# Side-chain replacements in a minibinder against a bacterial BFN domain-containing protein

The target was a bacterial BFN domain-containing protein.

Target sequence: MRVEMQIATITLDPDSKTPILVLKSIIGDRTLPIWVGLPEAASIISALQDVTFERPMTHDLFCTFIDQVKKELTRIEVCDLKGNTFYARIFFKDENTEFSLDARPSDAIALAVRLKARIYAAEHVLNMSETEVKTPEGEIEDDSEEGKKWAEYLAGLSPDDFGKYKV

Starting binder sequence: QESRKQAYRAFLLIFAALQFSEENGGIKVRVTIDFDNEENTMDIYVYIRDGDDPDDKWYYYHERFPMN

Predicted complex (target, then binder):
Amino acid sequence: MRVEMQIATITLDPDSKTPILVLKSIIGDRTLPIWVGLPEAASIISALQDVTFERPMTHDLFCTFIDQVKKELTRIEVCDLKGNTFYARIFFKDENTEFSLDARPSDAIALAVRLKARIYAAEHVLNMSETEVKTPEGEIEDDSEEGKKWAEYLAGLSPDDFGKYKV
Amino acid sequence: QESRKQAYRAFLLIFAALQFSEENGGIKVRVTIDFDNEENTMDIYVYIRDGDDPDDKWYYYHERFPMN
């Protein structure tokens, strides 16, 4: 049995330097946290925001290859958890042929987002690995002078001011 | 080109916050990106804490972006 999932949250913790991607079921509140690398997280975020770079990223190149060989990526599935390692499969088809490839969940998800394919998780994987993603512990204070300085700095950033980004 | 400007803004927030934390080792920063697939939005929260006292208050900046 498989459950349809969507990307719910990405948490970037500079101390651990290991992003966590959280999938959430379309129906219900089932969650699946997946540790991903920072480059893979950036690839997923770029796809969700339709950001293109001057040179194609690896996932962009692979999507181009899929198109060139006339295959359809139909879905991906996070299908197993063995030890601390998640396994995923990417499903493809053409006319009457279907096949799948083993992949890291981060790569499978990066492709699924680009190609608008559905994301699934196996029921047993969800049963083994549910957790909550929480805001930072402790009190939140948003009117201190130091907090206001950081908010002003961040609010003042502009894509136009950097001039380095390509369309 | 509105969506492209917004996407670059999101990347700027994420990477500037991470760089700020690297350059200011006494300051702790966490970035949380929440995706609302019903509203088709991405919310970025940048949480900042003075690193000298781990029980101290967190400050945050929040900005919402559309998703494509």
């Amino acid at each position: 049995m498989r459950v349809e999932m969507q990307i719910a949250t990405i948490t970037l913790d500079p101390d651990s330097k290991t992003p966590i991607l959280v999938l959430k079921s379309i129906i219900g509140d089932r969650t699946l946290p997946i540790w991903v690398g920072l480059p893979e997280a950036a690839s997923i975020i770029s796809a969700l925001q339709d950001v293109t770079f001057e040179r194609p990223m690896t996932h962009d190149l692979f999507c181009t290859f899929i198109d060139q060989v006339k295959k359809e990526l139909t879905r991906i599935e996070v299908c197993d958890l063995k030890g601390n390692t998640f396994y995923a499969r990417i499903f493809f088809k053409d006319e009457n042929t279907e096949f799948s490839l083993d992949a890291r969940p981060s790569d499978a998800i990066a492709l699924a987002v680009r190609l608008k394919a559905r994301i699934y998780a196996a029921e047993h994987v969800l049963n083994m690995s549910e957790t909550e993603v929480k805001t930072p512990e402790g009190e939140i204070e948003d009117d201190s002078e130091e907090g206001k300085k950081w908010a002003e700095y961040l609010a003042g950033l502009s894509p136009d001011d950097f001039g380095k980004y390509k369309v | 080109q509105e969506s492209r400007k917004q996407a670059y803004r999101a990347f700027l927030l994420i990477f500037a916050a991470l760089q700020f934390s690297e350059e200011n080792g006494g300051i702790k920063v966490r970035v949380t990106i929440d995706f609302d697939n019903e509203e088709n939005t991405m919310d970025i929260y940048v949480y900042i804490r003075d690193g000298d006292d781990p029980d101290d208050k967190w400050y945050y900046y929040h900005e919402r972006f559309p998703m494509n």

All structures and binding outcomes described here were computed, and none was measured.

## 1. F11I

Binder Phe11, in the helix, lay against target Ile45 and Ser46. Its replacement with isoleucine was predicted to be beneficial, and the variant became the parent. Ile11 contacted target Ala42 and Ile45, suggesting that a compact, branched side chain fitted this helical surface better than a ring.

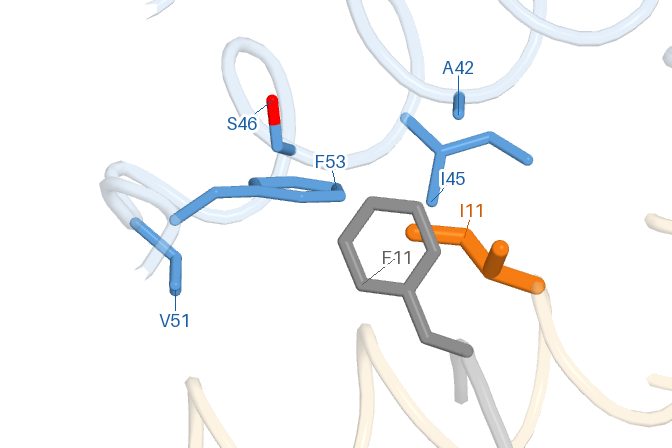
F11I near target Ala42, Ile45 and Ser46, with the old side chain gray, the new one orange and target residues blue. Throughout, dashed lines are the polar contacts of just the one model drawn; some don't hold up in repeat predictions, and the text doesn't count them.

## 2. L18W, Y60Q, Y61T

In the binder helix, Leu18 touched target Leu12, Lys17 and Leu38. On the third strand, Tyr60 contacted target Ile140, Asp142, Asp143 and Ser144, while Tyr61 covered target Gly147, Lys148 and Ala151. The variant ranked higher and was carried forward.

Trp18 retained both leucine contacts and hydrogen-bonded to the backbone of target Lys17. Gln60 kept only target Ile140, and Thr61 only target Lys148. Tryptophan's combination of nonpolar surface and hydrogen bonding may have helped, but no replacement was tested alone.

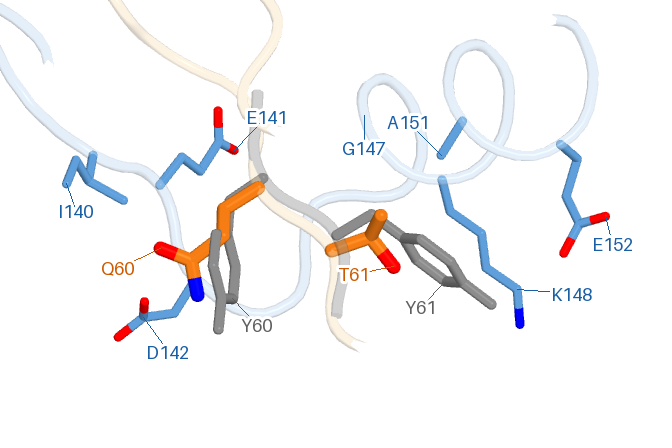
Y60Q and Y61T with target Ile140, Asp142, Gly147, Lys148 and Ala151.

## 3. L13F

Binder Leu13 rested on target Leu154 and Ala155. With phenylalanine at this helical position, the design was predicted to bind worse, and the parent was retained. Phe13 instead met target Tyr153 and Phe162 as the binder shifted, possibly because the ring could not fit where leucine had.

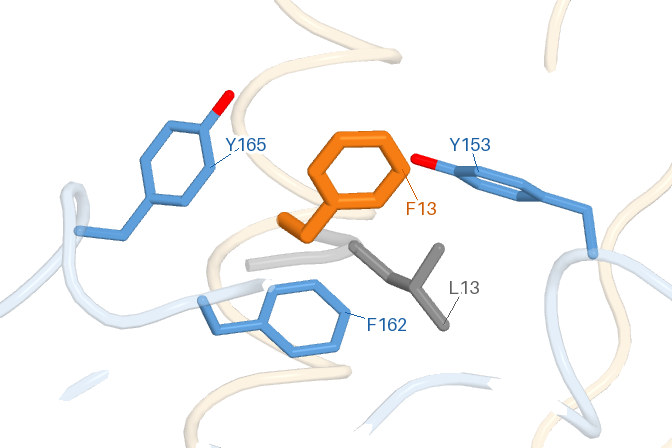
L13F with target Tyr153, Phe162 and Tyr165, the old binder superimposed on the new pose.

## 4. A16H, R30E, D34F

Ala16 of the binder helix touched target Leu154. On the first strand, Arg30 formed a salt bridge with target Asp13 and contacted target Pro14 and Lys134 through Pro136, while Asp34 hydrogen-bonded to target Thr9. The variant ranked far lower and was discarded.

His16 reached target Tyr153, Leu157 and Tyr165, and Phe34 exchanged the hydrogen bond for packing. Glu30 sat beside the like-charged target Asp13, making repulsion a plausible, though not isolated, cause.

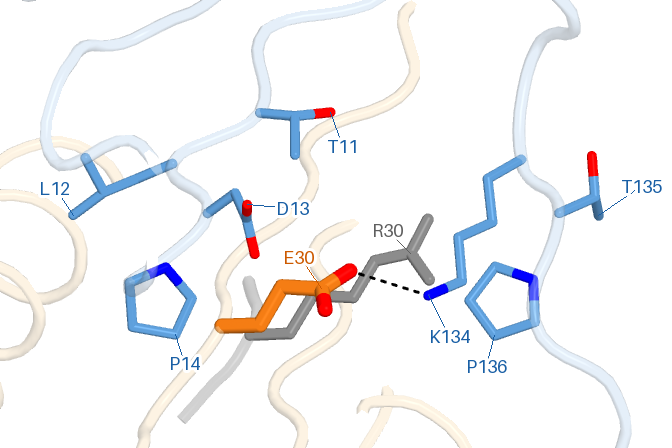
R30E with target Asp13, Pro14 and Lys134 through Pro136.

## 5. V29K, R30Y, P66A

The binder's first strand placed Val29 against target Leu154 and Arg30 against target Asp13. On the third, the Pro66 backbone hydrogen-bonded to target Gln49. Together the replacements were predicted to be strongly deleterious, and none was kept.

Lys29 and Ala66 only grazed the target, and Tyr30 touched target Asp13 and Pro136 without a salt bridge. Introducing a charge at the hydrophobic position 29 may have been especially costly.

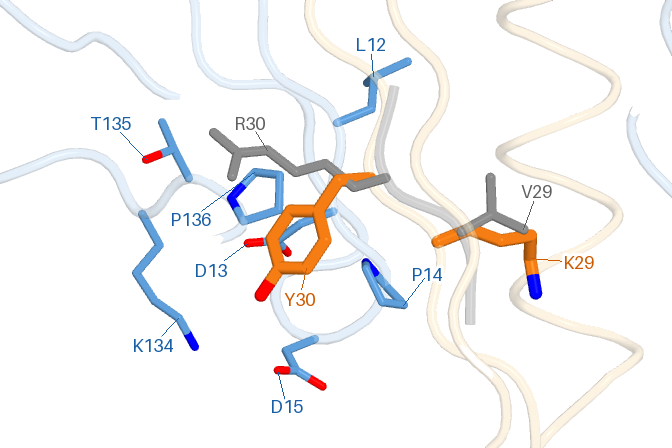
R30Y and V29K with target Leu12, Asp13, Pro14 and Pro136.

## 6. W58Y

Trp58, on the binder's third strand, contacted target Pro136 and Ile140 and hydrogen-bonded to the target backbone at Glu137, Glu139 and Glu141. Tyrosine was predicted to be neutral and was not adopted. Tyr58 lay against target Pro136 and Gly138 and preserved the backbone pairing with Glu139 and Glu141, which, together with an aromatic ring, apparently sufficed.

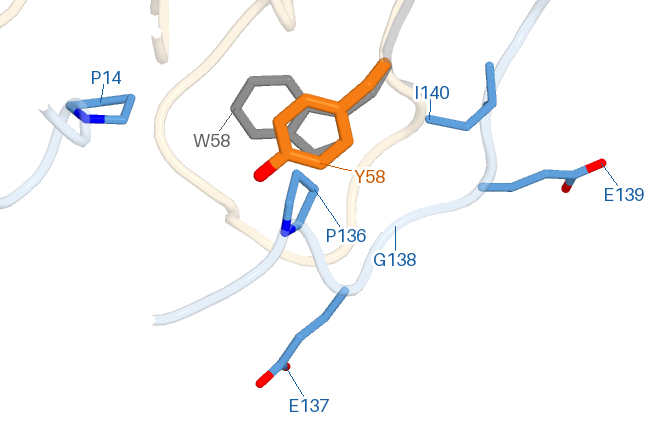
W58Y with target Pro14 and Pro136 through Ile140.

## 7. D34L

Leucine replaced binder Asp34, the first-strand hydrogen-bond partner of target Thr9. The variant ranked about level with the parent, which was retained. Leu34 simply leaned on the same threonine, implying that the hydrogen bond was dispensable.

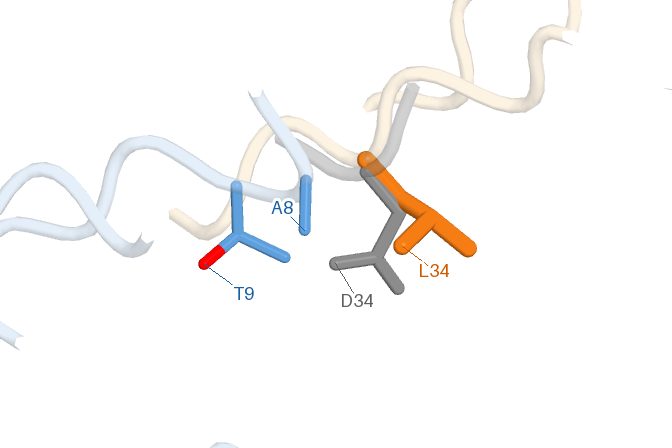
D34L with target Ala8 and Thr9.

## 8. V31Y

Binder Val31, on the first strand, made backbone hydrogen bonds to target Thr11 and Leu12. The tyrosine variant was predicted to bind far worse and was dropped. Both bonds persisted, so they did not explain the result. Elsewhere, binder Ala17 lost target Leu12 and binder Val29 lost target Leu154, hinting that the bulky ring disturbed neighboring packing.

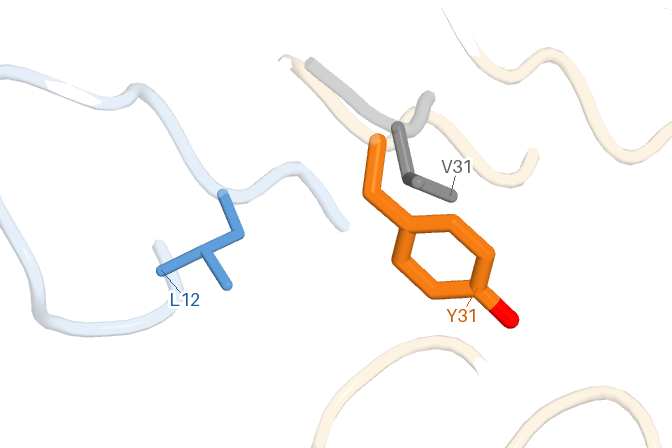
V31Y with target Leu12.

## 9. A16F

Ala16, in the binder helix, touched only target Leu154. Enlarging it to phenylalanine left predicted binding about unchanged, and the parent stood. Phe16 added target Tyr153, Leu157 and Phe162, but binder Leu13 and Phe20 lost contacts with the target helix, perhaps offsetting the gain.

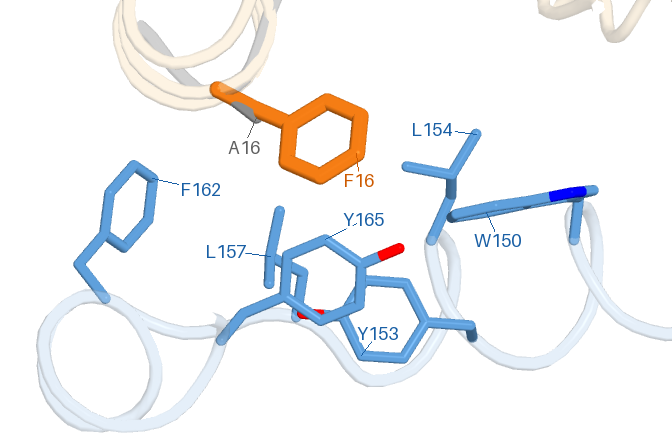
A16F with target Tyr153, Leu154, Leu157 and Phe162.

## 10. K57Q, M67F, N68H

Among these binder loop residues, Lys57 touched target Glu141, Met67 brushed target Leu48 and Gln49, and Asn68 hydrogen-bonded to that glutamine's backbone. The variant ranked lower and was set aside.

Gln57 met target Glu139 and Phe67 settled on target Leu48, while His68 lost the hydrogen bond. That loss, or removal of a positive charge near the target's glutamates, could account for the decline.

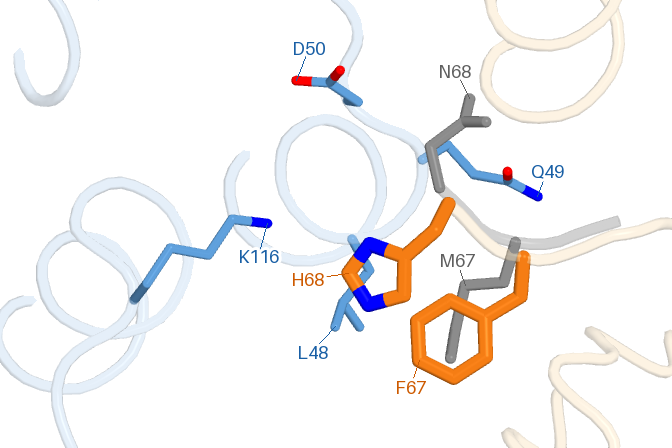
N68H and M67F with target Leu48, Gln49, Asp50 and Lys116.

## 11. S21D, Y59E, M67Q

Ser21 in the binder helix touched target Pro14, Tyr59 on the third strand lay across target Glu141 and Glu146, and loop residue Met67 grazed target Leu48 and Gln49. The combination was predicted to be strongly deleterious and was rejected.

Asp21 gained a salt bridge to target Lys17 and Gln67 remained peripheral, but Glu59 had no stable target contact. Repulsion by the target's glutamates was a likely contributor.

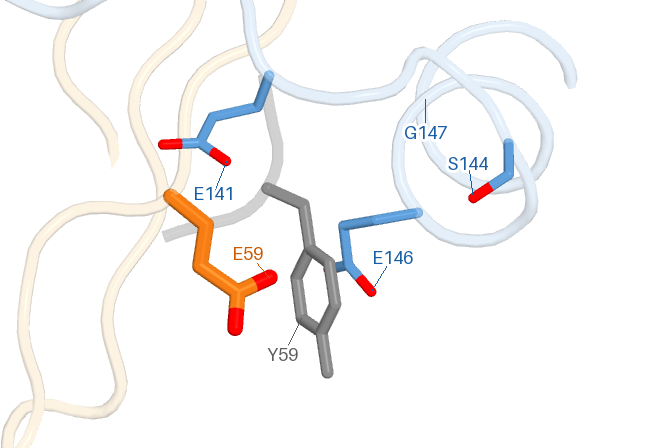
Y59E with target Glu141, Ser144, Glu146 and Gly147.

## 12. Q19W, D34N, N40K

Gln19 in the binder helix contacted target Phe162, first-strand Asp34 hydrogen-bonded to target Thr9, and second-strand Asn40 had no consistent target partner. Predicted to bind better, this variant became the parent.

Trp19 spanned target Phe162 and Lys166, Asn34 kept the hydrogen bond, and Lys40 remained unengaged. Broader packing by the indole was the most visible explanation, although the other replacements raised the net charge, which might also suit this acidic target.

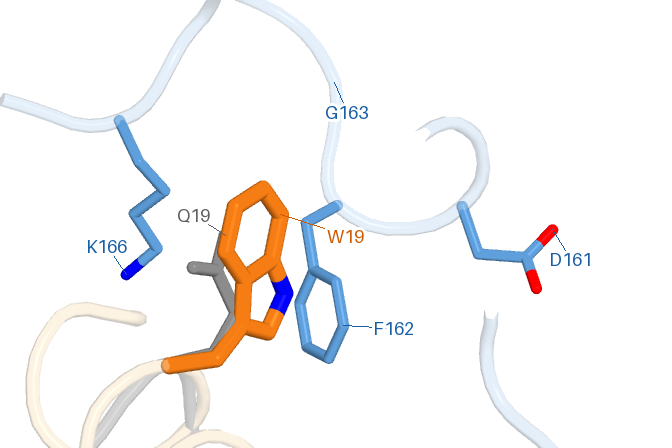
Q19W with target Asp161, Phe162, Gly163 and Lys166.

## 13. A7E, R9I, V29A

In the binder helix, Ala7 touched target Gln49 and Arg9 formed a salt bridge with target Glu152. First-strand Val29 contacted target Leu154. The variant ranked far below the parent and was discarded.

The binder shifted, neither Glu7 nor Ile9 held a target contact, and Ala29 lost target Leu154. The Arg9 salt bridge had also disappeared in neutral variants, so lost hydrophobic packing or the more negative charge may have mattered more.

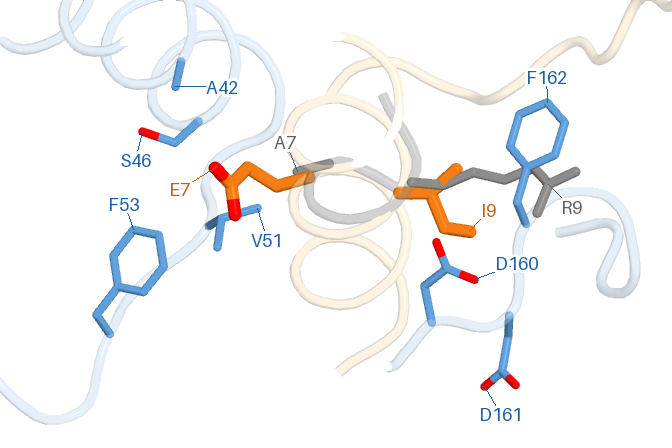
R9I and A7E with target Ser46, Val51, Phe53, Asp160 and Phe162.

## 14. F15L, E39Q, Y59I

Phe15 in the binder helix met target Phe162, loop residue Glu39 had no regular target contact, and third-strand Tyr59 touched target Glu141 and Glu146. The replacements were predicted to be neutral overall and were not carried forward. Leu15 still reached target Phe162, Ile59 kept target Glu146, and Gln39 stayed free. Neither aromatic ring appeared essential.

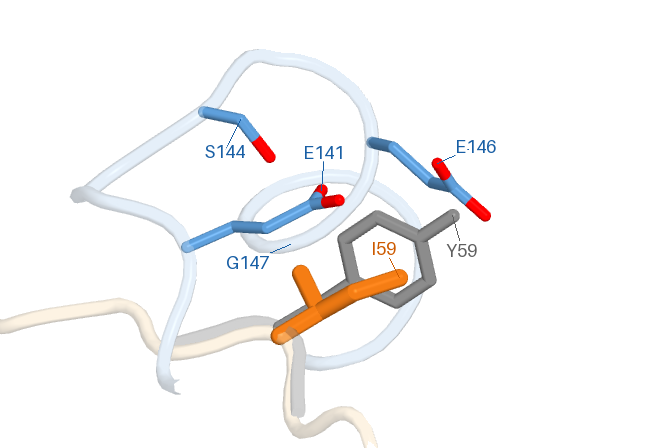
Y59I with target Glu141, Ser144, Glu146 and Gly147.

## 15. R30L, Y59V, Q60L

First-strand Arg30 of the binder contacted target Asp13, Lys134 and Pro136. On the third strand, Tyr59 touched target Glu141 and Glu146, and Gln60 paired with the target backbone at Glu141, Asp143 and Ser144. The ranking was about the same, so the parent remained.

Leu30 lay against target Asp13 and Pro136, Val59 met target Glu146 and Gly147, and Leu60 preserved most of the pairing. Arginine thus seemed unnecessary at position 30, at least in this combination.

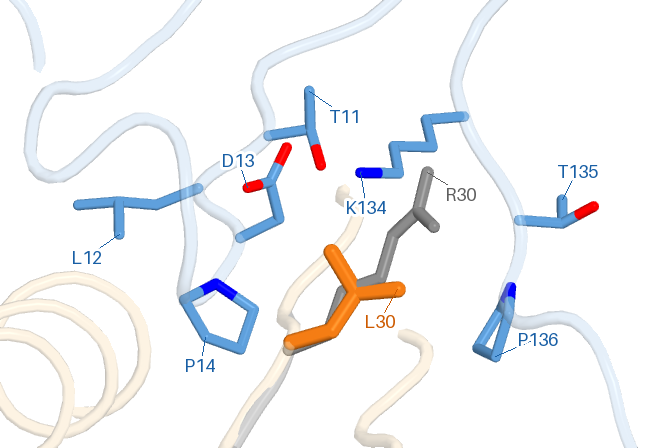
R30L with target Asp13, Lys134 and Pro136.

## 16. I33A, I48E, K57Q

Ile33 on the binder's first strand paired with the backbone of target Ile10, second-strand Ile48 rested on target Trp150, and loop residue Lys57 touched target Glu139 and formed a salt bridge with target Glu141. The variant was predicted to bind far worse and was not kept.

Ala33 maintained the pairing, but Glu48 and Gln57 disengaged and the binder moved. A charge at a hydrophobic site, a smaller side chain at position 33 and the missing salt bridge could each have contributed.

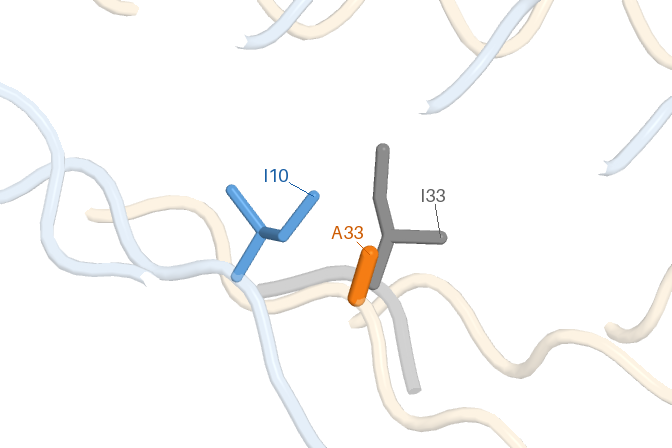
I33A with target Ile10, the old binder superimposed on the new pose.

## Final design and target preferences

The best design was variant 12, which ranked far higher than the start and had a confidently predicted interface. It carried F11I, L18W, Q19W, D34N, N40K, Y60Q and Y61T.

Final binder sequence: QESRKQAYRAILLIFAAWWFSEENGGIKVRVTINFDNEEKTMDIYVYIRDGDDPDDKWYQTHERFPMN

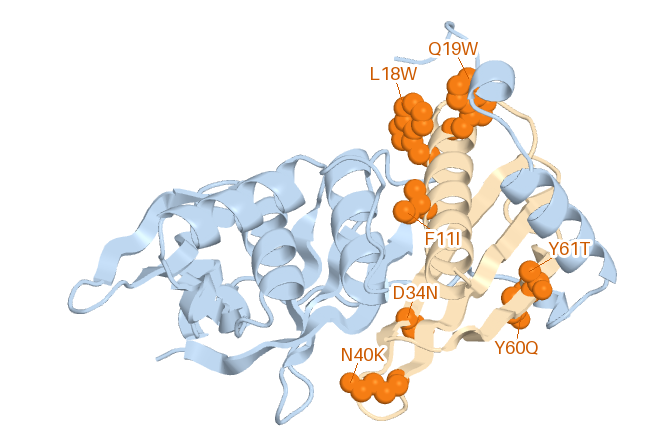
The final complex, with the target pale blue, the binder pale orange and side chains that differ from the start as orange spheres.

The predictions favored a binder that paired backbones with two target segments: binder residues 31, 33 and 35 with target Ala8 through Leu12, and binder residues 58 and 60 with target Glu139 through Ser144. Along the binder helix, they preferred isoleucine to phenylalanine at 11, facing target Ala42 and Ile45, and leucine to phenylalanine at 13, facing target Leu154. Tryptophans at 18 and 19, against target Leu38 and Phe162 respectively, were favored, though tested only in combinations. Combined replacements also suggested keeping branched hydrophobic residues at 29 and 48, against target Leu154 and Trp150, and lysine at 57, near target Glu141.

Binder position 34 tolerated polar or aliphatic residues, 58 either tryptophan or tyrosine, and 15, 30 and 59 aliphatic ones. The predictions disfavored a bulky tyrosine at 31, as well as variants that charged positions 29 or 48 or placed glutamate at 30 or 59, beside the target's acidic residues.